# Shaping a nanobody interface against a bacterial SH3 domain protein

The target was a bacterial dipeptidyl-peptidase SH3 domain-containing protein from Sphingomonas, possibly a single domain of it, and the binder was a nanobody (VHH).

Target sequence: MIASHYAEPVNRTVRSAATLRATPSDGGDAIRDLAPGEPFDLLDDTLGWAWGYAGIDRRVGYVPSIALDG

Starting nanobody: EVQLVESGGGVVQPGGSLRLSCAASGFTFSSVAMYWYRQAAGIERELIASITDDGETWYVDSVKGRFTISRDNSENTMYLQMNSLRAEDTGLYYCASYVKYRSGGRPIASNYWGQGTLVTVSS

In silico complex, binder last:
């Protein structure tokens, strides 16, 4: 059995307004809008989509990688 | 210790106005962004407005043009001016921040919430 790989969250900041989505696509269902300056705890960043916990409310979802700093 | 204390909630008729305050202590207020959330009964907290440390504002579409966020760094206080209030604006209003600091040389970052202030819009 292949063991699961876990990454520690990387603290990022939302650089520009973006939409948090349920799937990693521009057509993915919107969860909520993100304001510039919001924290984002990044867990995965693949093919232009960051996945993790957005905001102080810690909503899980995808945002375009370019919307985060760092 | 970090504290956020909201005030200014109350009962108001539709079309009315309220001004909420969030008094902050225990951190360098001027160096962090501040946020207003609201929570209606049975619903997850909703981010409604934010203001960065240098004063850039953001609003969710449902409050644009009716609510104004501001901050007074000399008083360590954030405000929310709420105009043209509607029944849908009823809920608990929270201020929040993500604060980074060092304790004993160790970096610490945490989310902080106030206790909430109740806004009721009813005829």
């Amino acid at each position: 059995m292949i063991a699961s790989h876990y990454a520690e969250p990387v603290n990022r900041t939302v650089r520009s307004a973006a939409t948090l989505r349920a799937t990693p696509s521009d057509g993915g269902d919107a969860i909520r809008d993100l304001a510039p300056g919001e924290p984002f705890d990044l867990l995965d960043d693949t093919l232009g989509w960051a996945w993790g916990y957005a905001g102080i409310d810690r909503r899980v979802g995808y945002v375009p990688s370019i919307a985060l700093d760092g | 210790e970090v504290q956020l204390v909201e005030s200014g909630g109350g009962v108001v008729q539709p079309g009315g106005s309220l001004r909420l305050s969030c008094a902050a202590s225990g951190f360098t207020f001027s160096s962090v962004a501040m946020y207003w959330y609201r929570q209606a009964a049975g619903i997850e907290r909703e981010l409604i407005a934010s203001i960065t440390d240098d004063g850039e504002t953001w609003y969710v579409d449902s409050v644009k043009g009716r609510f104004t966020i501001s901050r007074d760094n000399s008083e360590n206080t954030m405000y929310l001016q709420m105009n043209s209030l509607r029944a849908e604006d009823t809920g608990l209003y929270y201020c929040a921040s993500y604060v980074k600091y060092r304790s004993g040389g160790r970096p610490i970052a945490s989310n902080y919430w106030g206790q909430g202030t109740l806004v009721t819009v009813s005829s």

The site centered on two target stretches, Arg32 to Asp41 and Gly55 to Arg59, whose strands and loops set nonpolar Ala35, Pro36, Pro39 and Ile56 among charged neighbors. Numbering is sequential along each chain, without an antibody scheme.

All structures and effects on binding were computed, and none was tested experimentally. Each design introduced substitutions into the template, meaning the best nanobody so far.

## 1. Asn111 to Arg

Predicted binding was greatly reduced after Asn111 to Arg. In the starting nanobody, Asn111 of CDR3 rested against target Ile56, whereas the variant could not be placed reliably. A long, charged side chain may have been a poor neighbor for that nonpolar residue.

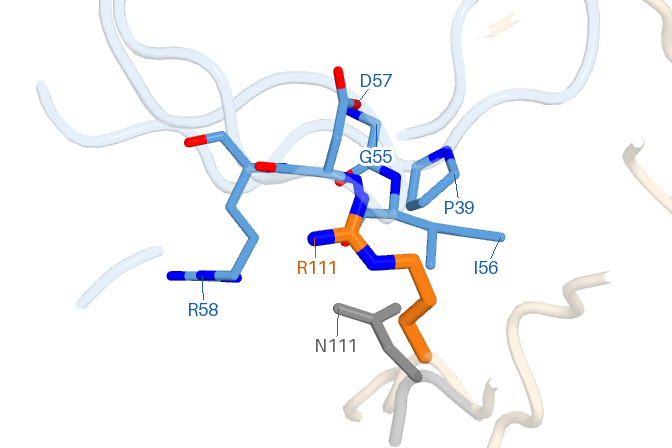
Asn111 to Arg, overlaid on the template's pose, with the old side chain gray, the new one orange and target residues, including Ile56 and Arg58, blue. Throughout, dashed lines are the polar contacts of just the one model drawn; only those that persist from model to model count as bonds in the text.

## 2. Trp58 to Val

The Trp58 to Val variant behaved in the model as a severely compromised binder. Trp58 of CDR2 had covered target Ala35 and Pro36, and without it no dependable pose emerged. Aromatic faces pack well against proline rings, and valine probably offered too little surface.

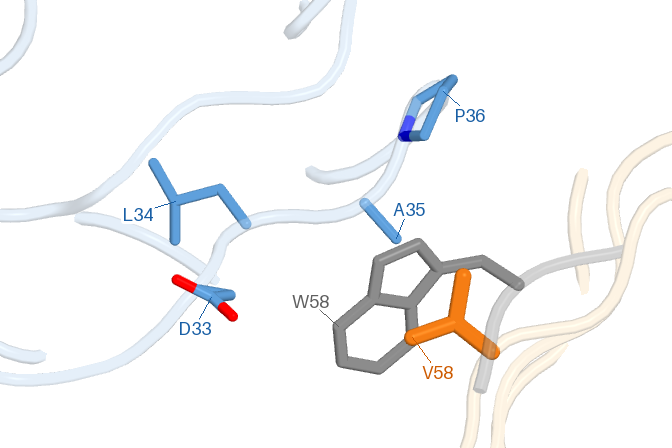
Trp58 to Val beside target Ala35 and Pro36.

## 3. Tyr35 to Arg

For the Tyr35 to Arg variant, predicted affinity declined steeply. Tyr35 of CDR1 had hydrogen-bonded to the backbone of target Gly37 and lain against target Glu38 and Ile56. Arginine left the binding mode uncertain, suggesting that any attraction to the glutamate could not replace the ring's packing.

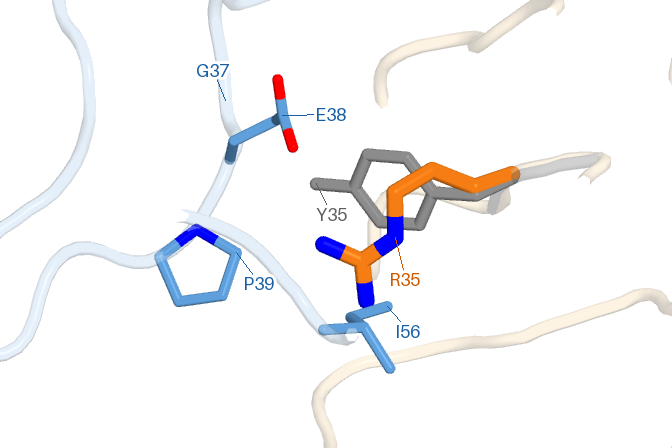
Tyr35 to Arg, overlaid on the template's pose, near target Gly37, Glu38 and Ile56.

## 4. Tyr35 to Thr and Trp58 to Ile

Checked in silico, Tyr35 to Thr with Trp58 to Ile looked like a major downgrade. Small branched side chains replaced the rings that had met target Glu38 and Ile56 on one side and target Ala35 and Pro36 on the other. No convincing complex formed, and the cost could not be divided between the substitutions.

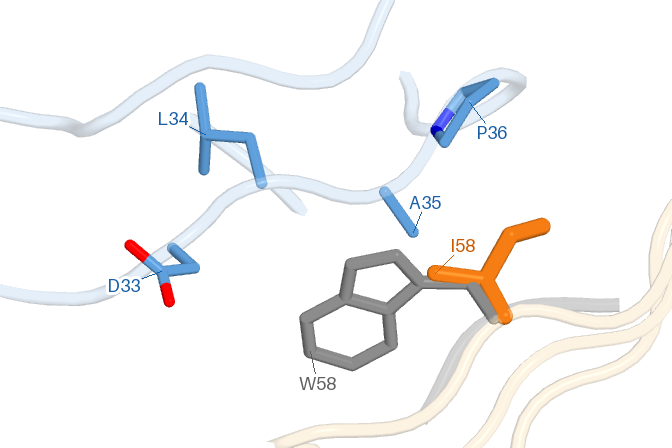
Trp58 to Ile, overlaid on the template's pose, near target Ala35 and Pro36.

## 5. Thr52 to Val

Modeled binding was essentially unchanged after Thr52 to Val. Thr52 of CDR2 only grazed target Pro36, and the similarly sized valine brushed target Pro36 and Gly37. The threonine hydroxyl apparently mattered little, and the starting nanobody remained the template.

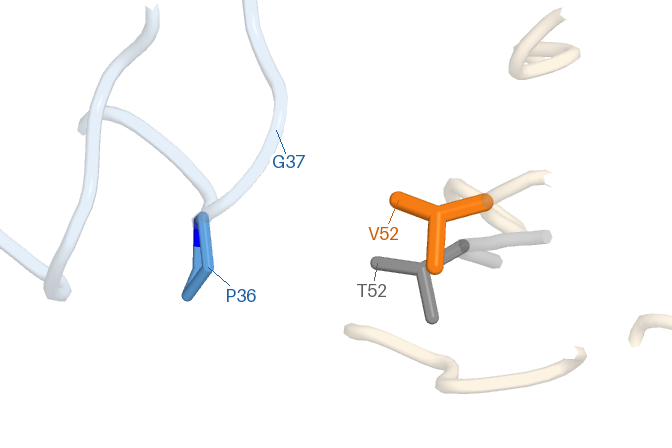
Thr52 to Val beside target Pro36 and Gly37.

## 6. Ser50 to Leu and Trp58 to Leu

The variant combining Ser50 to Leu and Trp58 to Leu was predicted to be a much poorer binder. Both CDR2 residues had faced target Ala35 and Pro36, the serine only skimming them. The new pose was unresolved, hinting that hydrophobicity alone did not satisfy this patch, although either leucine could have done harm.

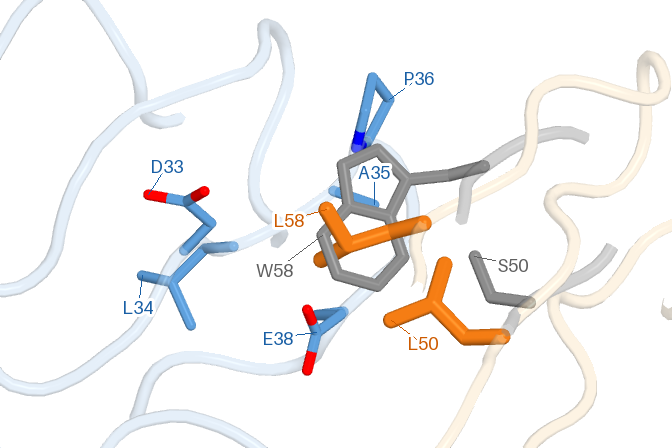
Ser50 to Leu and Trp58 to Leu near target Ala35, Pro36 and Glu38.

## 7. Asn111 to Glu

For the Asn111 to Glu variant, computed affinity declined. Glutamate kept the contact with target Ile56, and binder Tyr98 gained a hydrogen bond to target Asp41, so the contacts did not explain the loss. Partly shielding a charge from water may have carried a cost.

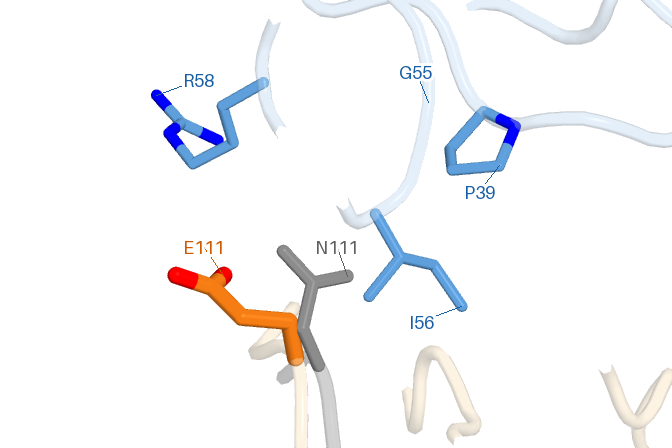
Asn111 to Glu beside target Ile56 and Arg58.

## 8. Trp58 to Asn

In silico, Trp58 to Asn looked like a large downgrade. With a small polar amide replacing the indole over target Ala35 and Pro36, the nanobody found no well-defined orientation. As with valine, lost nonpolar surface was a likely cause.

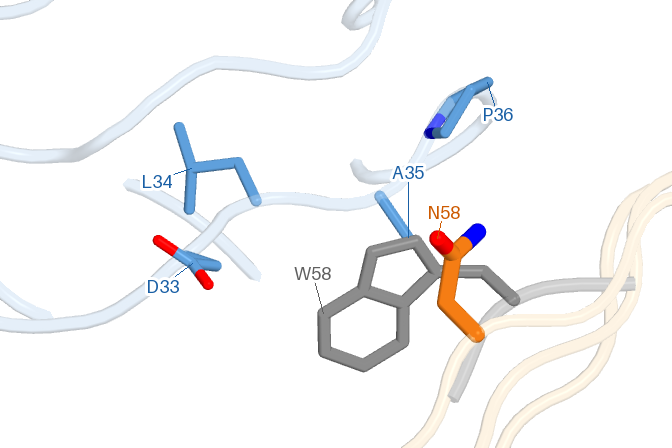
Trp58 to Asn near target Ala35 and Pro36.

## 9. Tyr98 to Met

Predicted binding stayed about level after Tyr98 to Met, and the substitution was not kept. Tyr98 of CDR3 had touched target Pro39 and Ile56, while methionine retained only the proline contact. An aromatic ring therefore seemed dispensable here.

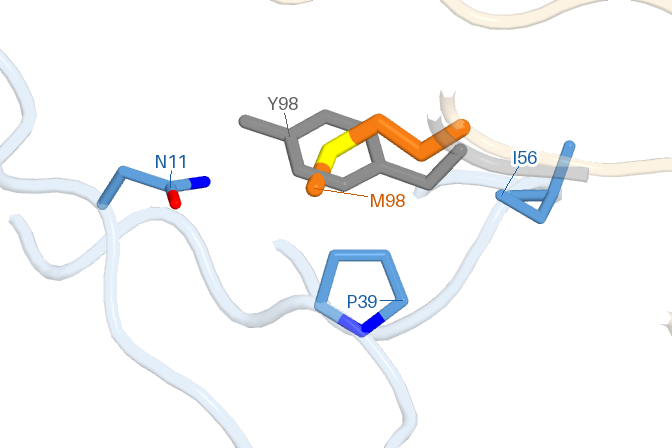
Tyr98 to Met beside target Pro39 and Ile56.

## 10. Asn111 to Asp

The Asn111 to Asp variant was modeled as a badly compromised binder. Aspartate nearly matched the shape of the asparagine that had met target Ile56, yet gave no trustworthy pose. Together with arginine and glutamate, it suggested that charge of either sign was unwelcome at this position.

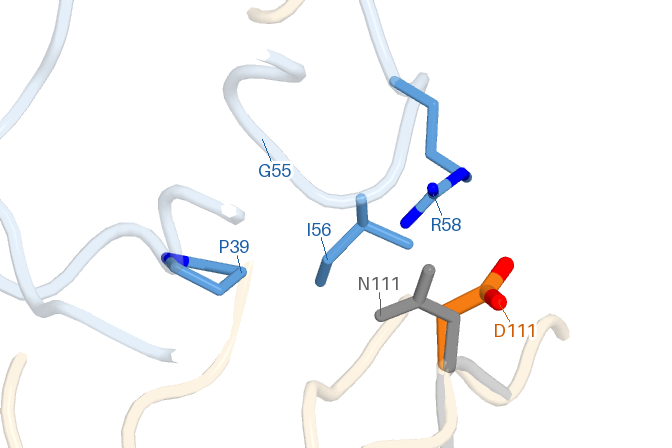
Asn111 to Asp, overlaid on the template's pose, near target Ile56 and Arg58.

## 11. Tyr98 to Leu

For the Tyr98 to Leu variant, expected affinity held roughly steady, leaving the template unchanged. Like methionine, leucine kept target Pro39 and lost target Ile56, while binder Trp58 picked up target Leu34. Quite different shapes appeared acceptable at this CDR3 position.

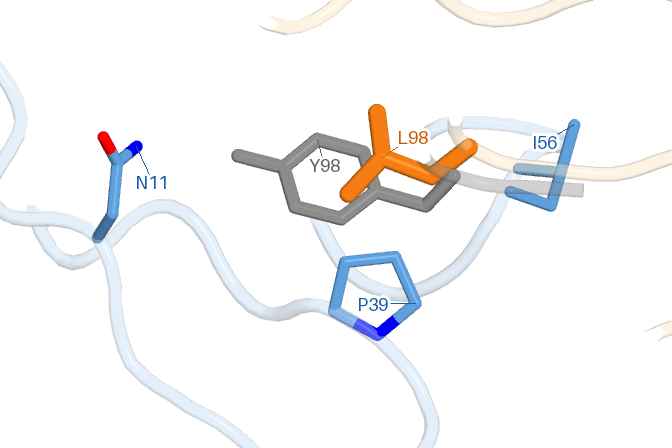
Tyr98 to Leu beside target Pro39 and Ile56.

## 12. Tyr98 to Ser

Checked computationally, Tyr98 to Ser looked like an upgrade, and this design became the template. Serine contacted target Pro39 and Ile56 as tyrosine had, and binder Glu56 of CDR2 newly met target Pro36. The smaller side chain may have let the nanobody settle differently, though the local contacts gave no clear explanation.

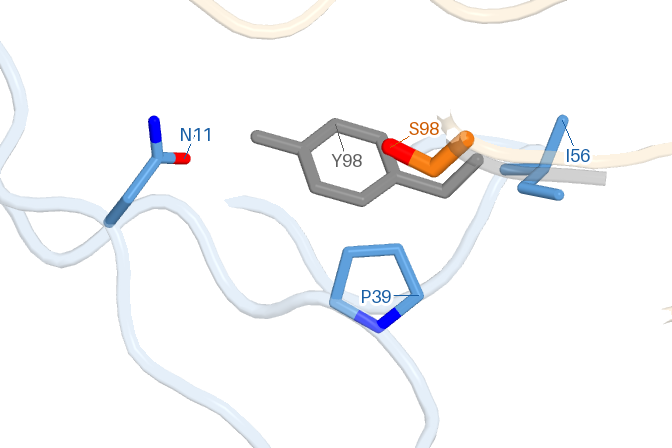
Tyr98 to Ser near target Asn11, Pro39 and Ile56.

## 13. Ser98 to Arg and Ser103 to Asp

Predicted binding improved after Ser98 to Arg with Ser103 to Asp, and both entered the template. Arginine kept target Pro39, gave up target Ile56 and formed a salt bridge with target Asp41, despite lying near the positive charge of target Arg58. Binder position 103, also in CDR3, made no lasting contact before or after. The salt bridge was a plausible source of the gain, but this design did not separate the substitutions.

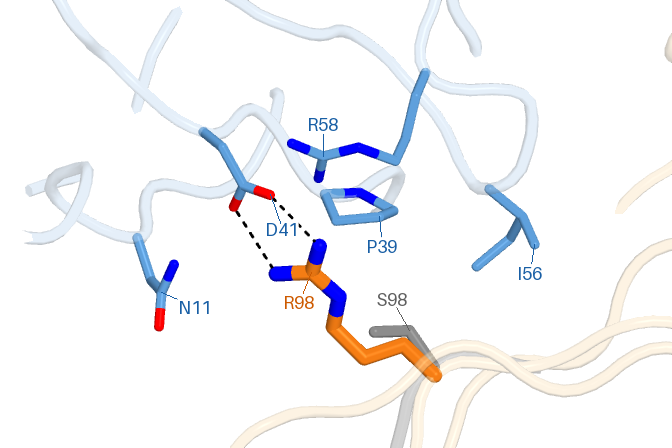
Ser98 to Arg among target Pro39, Asp41 and Arg58.

## 14. Thr52 to Trp

The Thr52 to Trp variant behaved in the model as a far weaker binder. Where threonine had lightly brushed target Pro36 and Gly37, tryptophan pressed against both and hydrogen-bonded to the proline's backbone. These added contacts did not account for the result. Since valine had been tolerated, excess bulk was one possible cause.

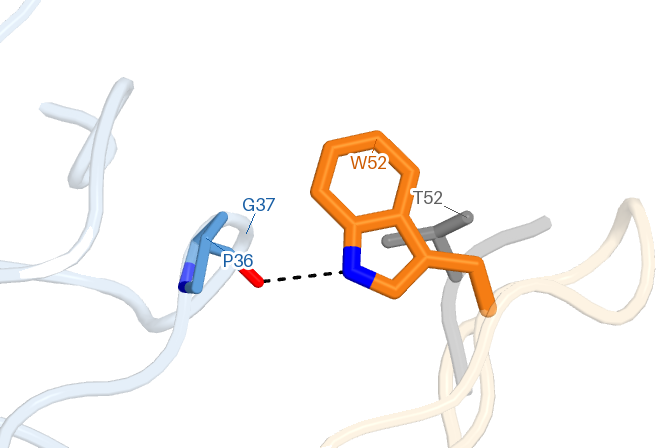
Thr52 to Trp beside target Pro36 and Gly37.

## 15. Arg98 to Met

For the Arg98 to Met variant, predicted affinity fell sharply. Methionine still met target Pro39 but lost the salt bridge to target Asp41. Elsewhere, binder Trp58 reached target Leu34, and binder Asp61 came near the like charge of target Asp33. With binder Asp103 retained, this comparison showed that arginine itself mattered, probably through its charge pairing. Methionine had matched tyrosine earlier, but now faced a better template.

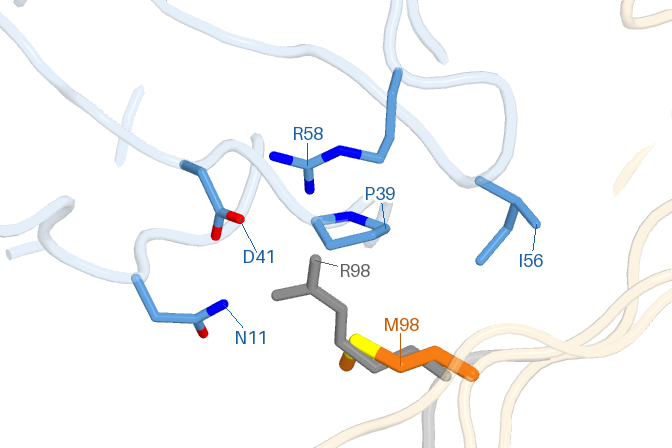
Arg98 to Met among target Pro39, Asp41 and Arg58.

## 16. Trp58 to Leu and Arg106 to His

In silico, Trp58 to Leu with Arg106 to His looked like a severe downgrade. The complex could not be modeled with confidence. Arg106 of CDR3 had made only glancing contact with target Glu8, so losing the indole over target Ala35 and Pro36 was the likelier cause, although it was not isolated.

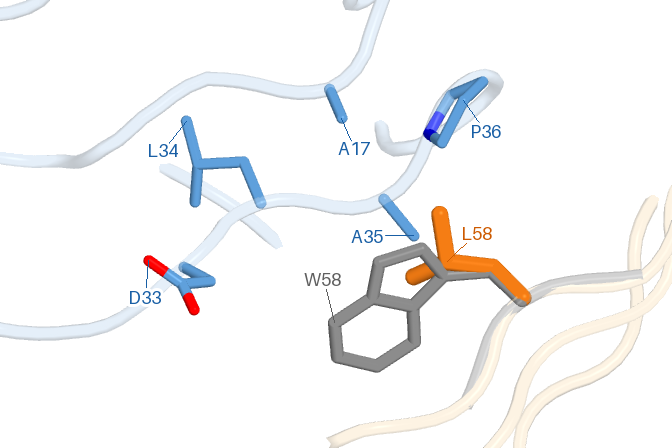
Trp58 to Leu, overlaid on the template's pose, near target Ala35 and Pro36.

## 17. Asp53 to Asn and Asn111 to Ser

Computed binding was much reduced after Asp53 to Asn with Asn111 to Ser. Position 53 of CDR2 had no persistent target contact in either form, while the shorter serine scarcely reached target Ile56. Loosening the packing that asparagine had provided may have been costly, but an indirect effect of the CDR2 substitution remained possible.

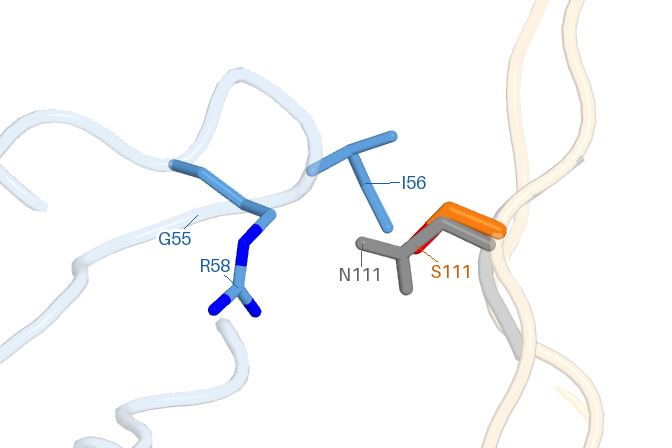
Asn111 to Ser near target Gly55, Ile56 and Arg58.

## 18. Trp58 to Tyr and Asn111 to Arg

The variant pairing Trp58 to Tyr with Asn111 to Arg was predicted to be a heavily impaired binder. The original residues had contacted target Ala35, Pro36 and Ile56, and their replacements yielded no reliable arrangement. Because Asn111 to Arg had been damaging alone, this said little about whether tyrosine could replace tryptophan.

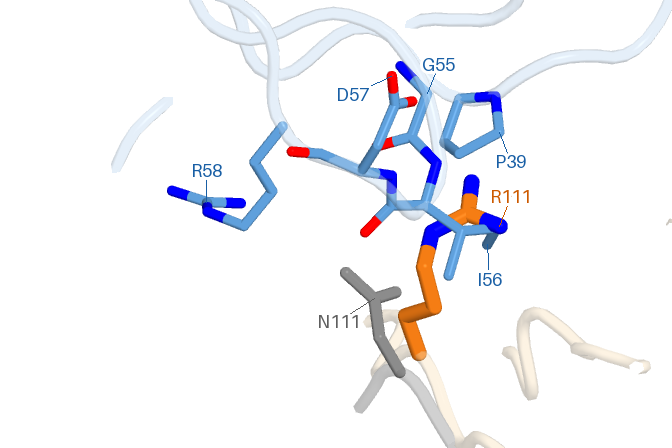
Asn111 to Arg, overlaid on the template's pose, near target Ile56, Asp57 and Arg58.

## 19. Tyr35 to Phe

For the Tyr35 to Phe variant, predicted affinity improved, and the substitution was kept. Removing the hydroxyl ended the hydrogen bond to target Gly37, but the ring now lay against target Gly37 and Pro39 as well as Glu38 and Ile56. Binder Ala33 also gained contact with target Gly37. Closer packing apparently outweighed the lost bond, perhaps because a buried hydroxyl must first give up its bonds to water.

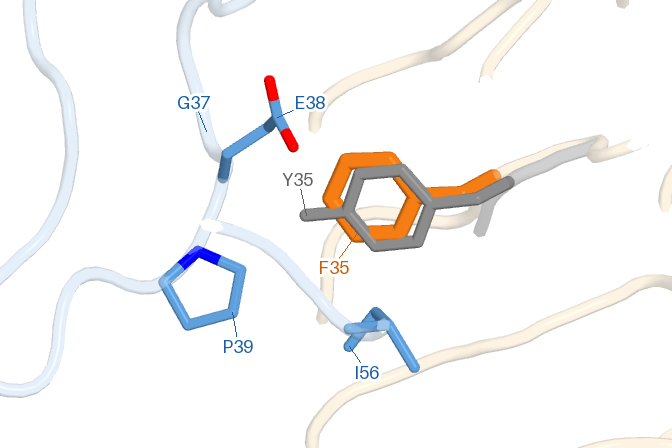
Tyr35 to Phe among target Gly37, Glu38, Pro39 and Ile56.

## The resulting nanobody

Design 19 was the best overall, carrying Tyr35 to Phe, Tyr98 to Arg (by way of serine) and Ser103 to Asp. It was predicted to be far better than the starting nanobody, and its interface was modeled with confidence.

Final sequence: EVQLVESGGGVVQPGGSLRLSCAASGFTFSSVAMFWYRQAAGIERELIASITDDGETWYVDSVKGRFTISRDNSENTMYLQMNSLRAEDTGLYYCASRVKYRDGGRPIASNYWGQGTLVTVSS

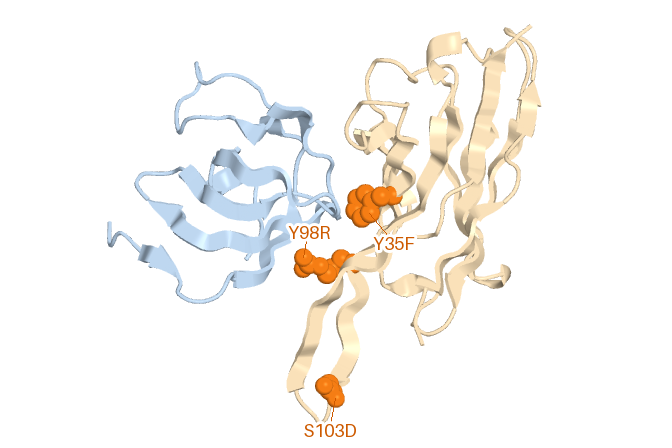
The whole final complex, with the target pale blue, the binder pale orange and the side chains that differ from the start as orange spheres.

## What this target wanted from a binder

The predictions favored two aromatic anchors: binder Phe35 against target Gly37, Glu38, Pro39 and Ile56, and binder Trp58 across target Ala35 and Pro36. In CDR3 they favored neutral Asn111 beside target Ile56, and Arg98 within reach of target Asp41. Binder Asp103 was carried along without evidence of a benefit of its own.

Several unvaried binder residues completed the modeled interface. In the framework, Tyr37 and Trp113 lay against target Ile56 and Asp57, with the tyrosine hydrogen-bonding to both. Binder Glu44 formed a salt bridge with target Arg59, binder Leu47 met target Arg32 and Glu38, and Ala96 of CDR3 touched target Ile56.

In the binder, the predictions argued against smaller nonaromatic residues at position 58, charge at 111, arginine at 35, tryptophan's bulk at 52 and trading Arg98 for methionine. They favored close nonpolar packing around the target's prolines and Ile56, supported by well-placed charge pairs, and did not reliably reward an extra contact or hydrogen bond.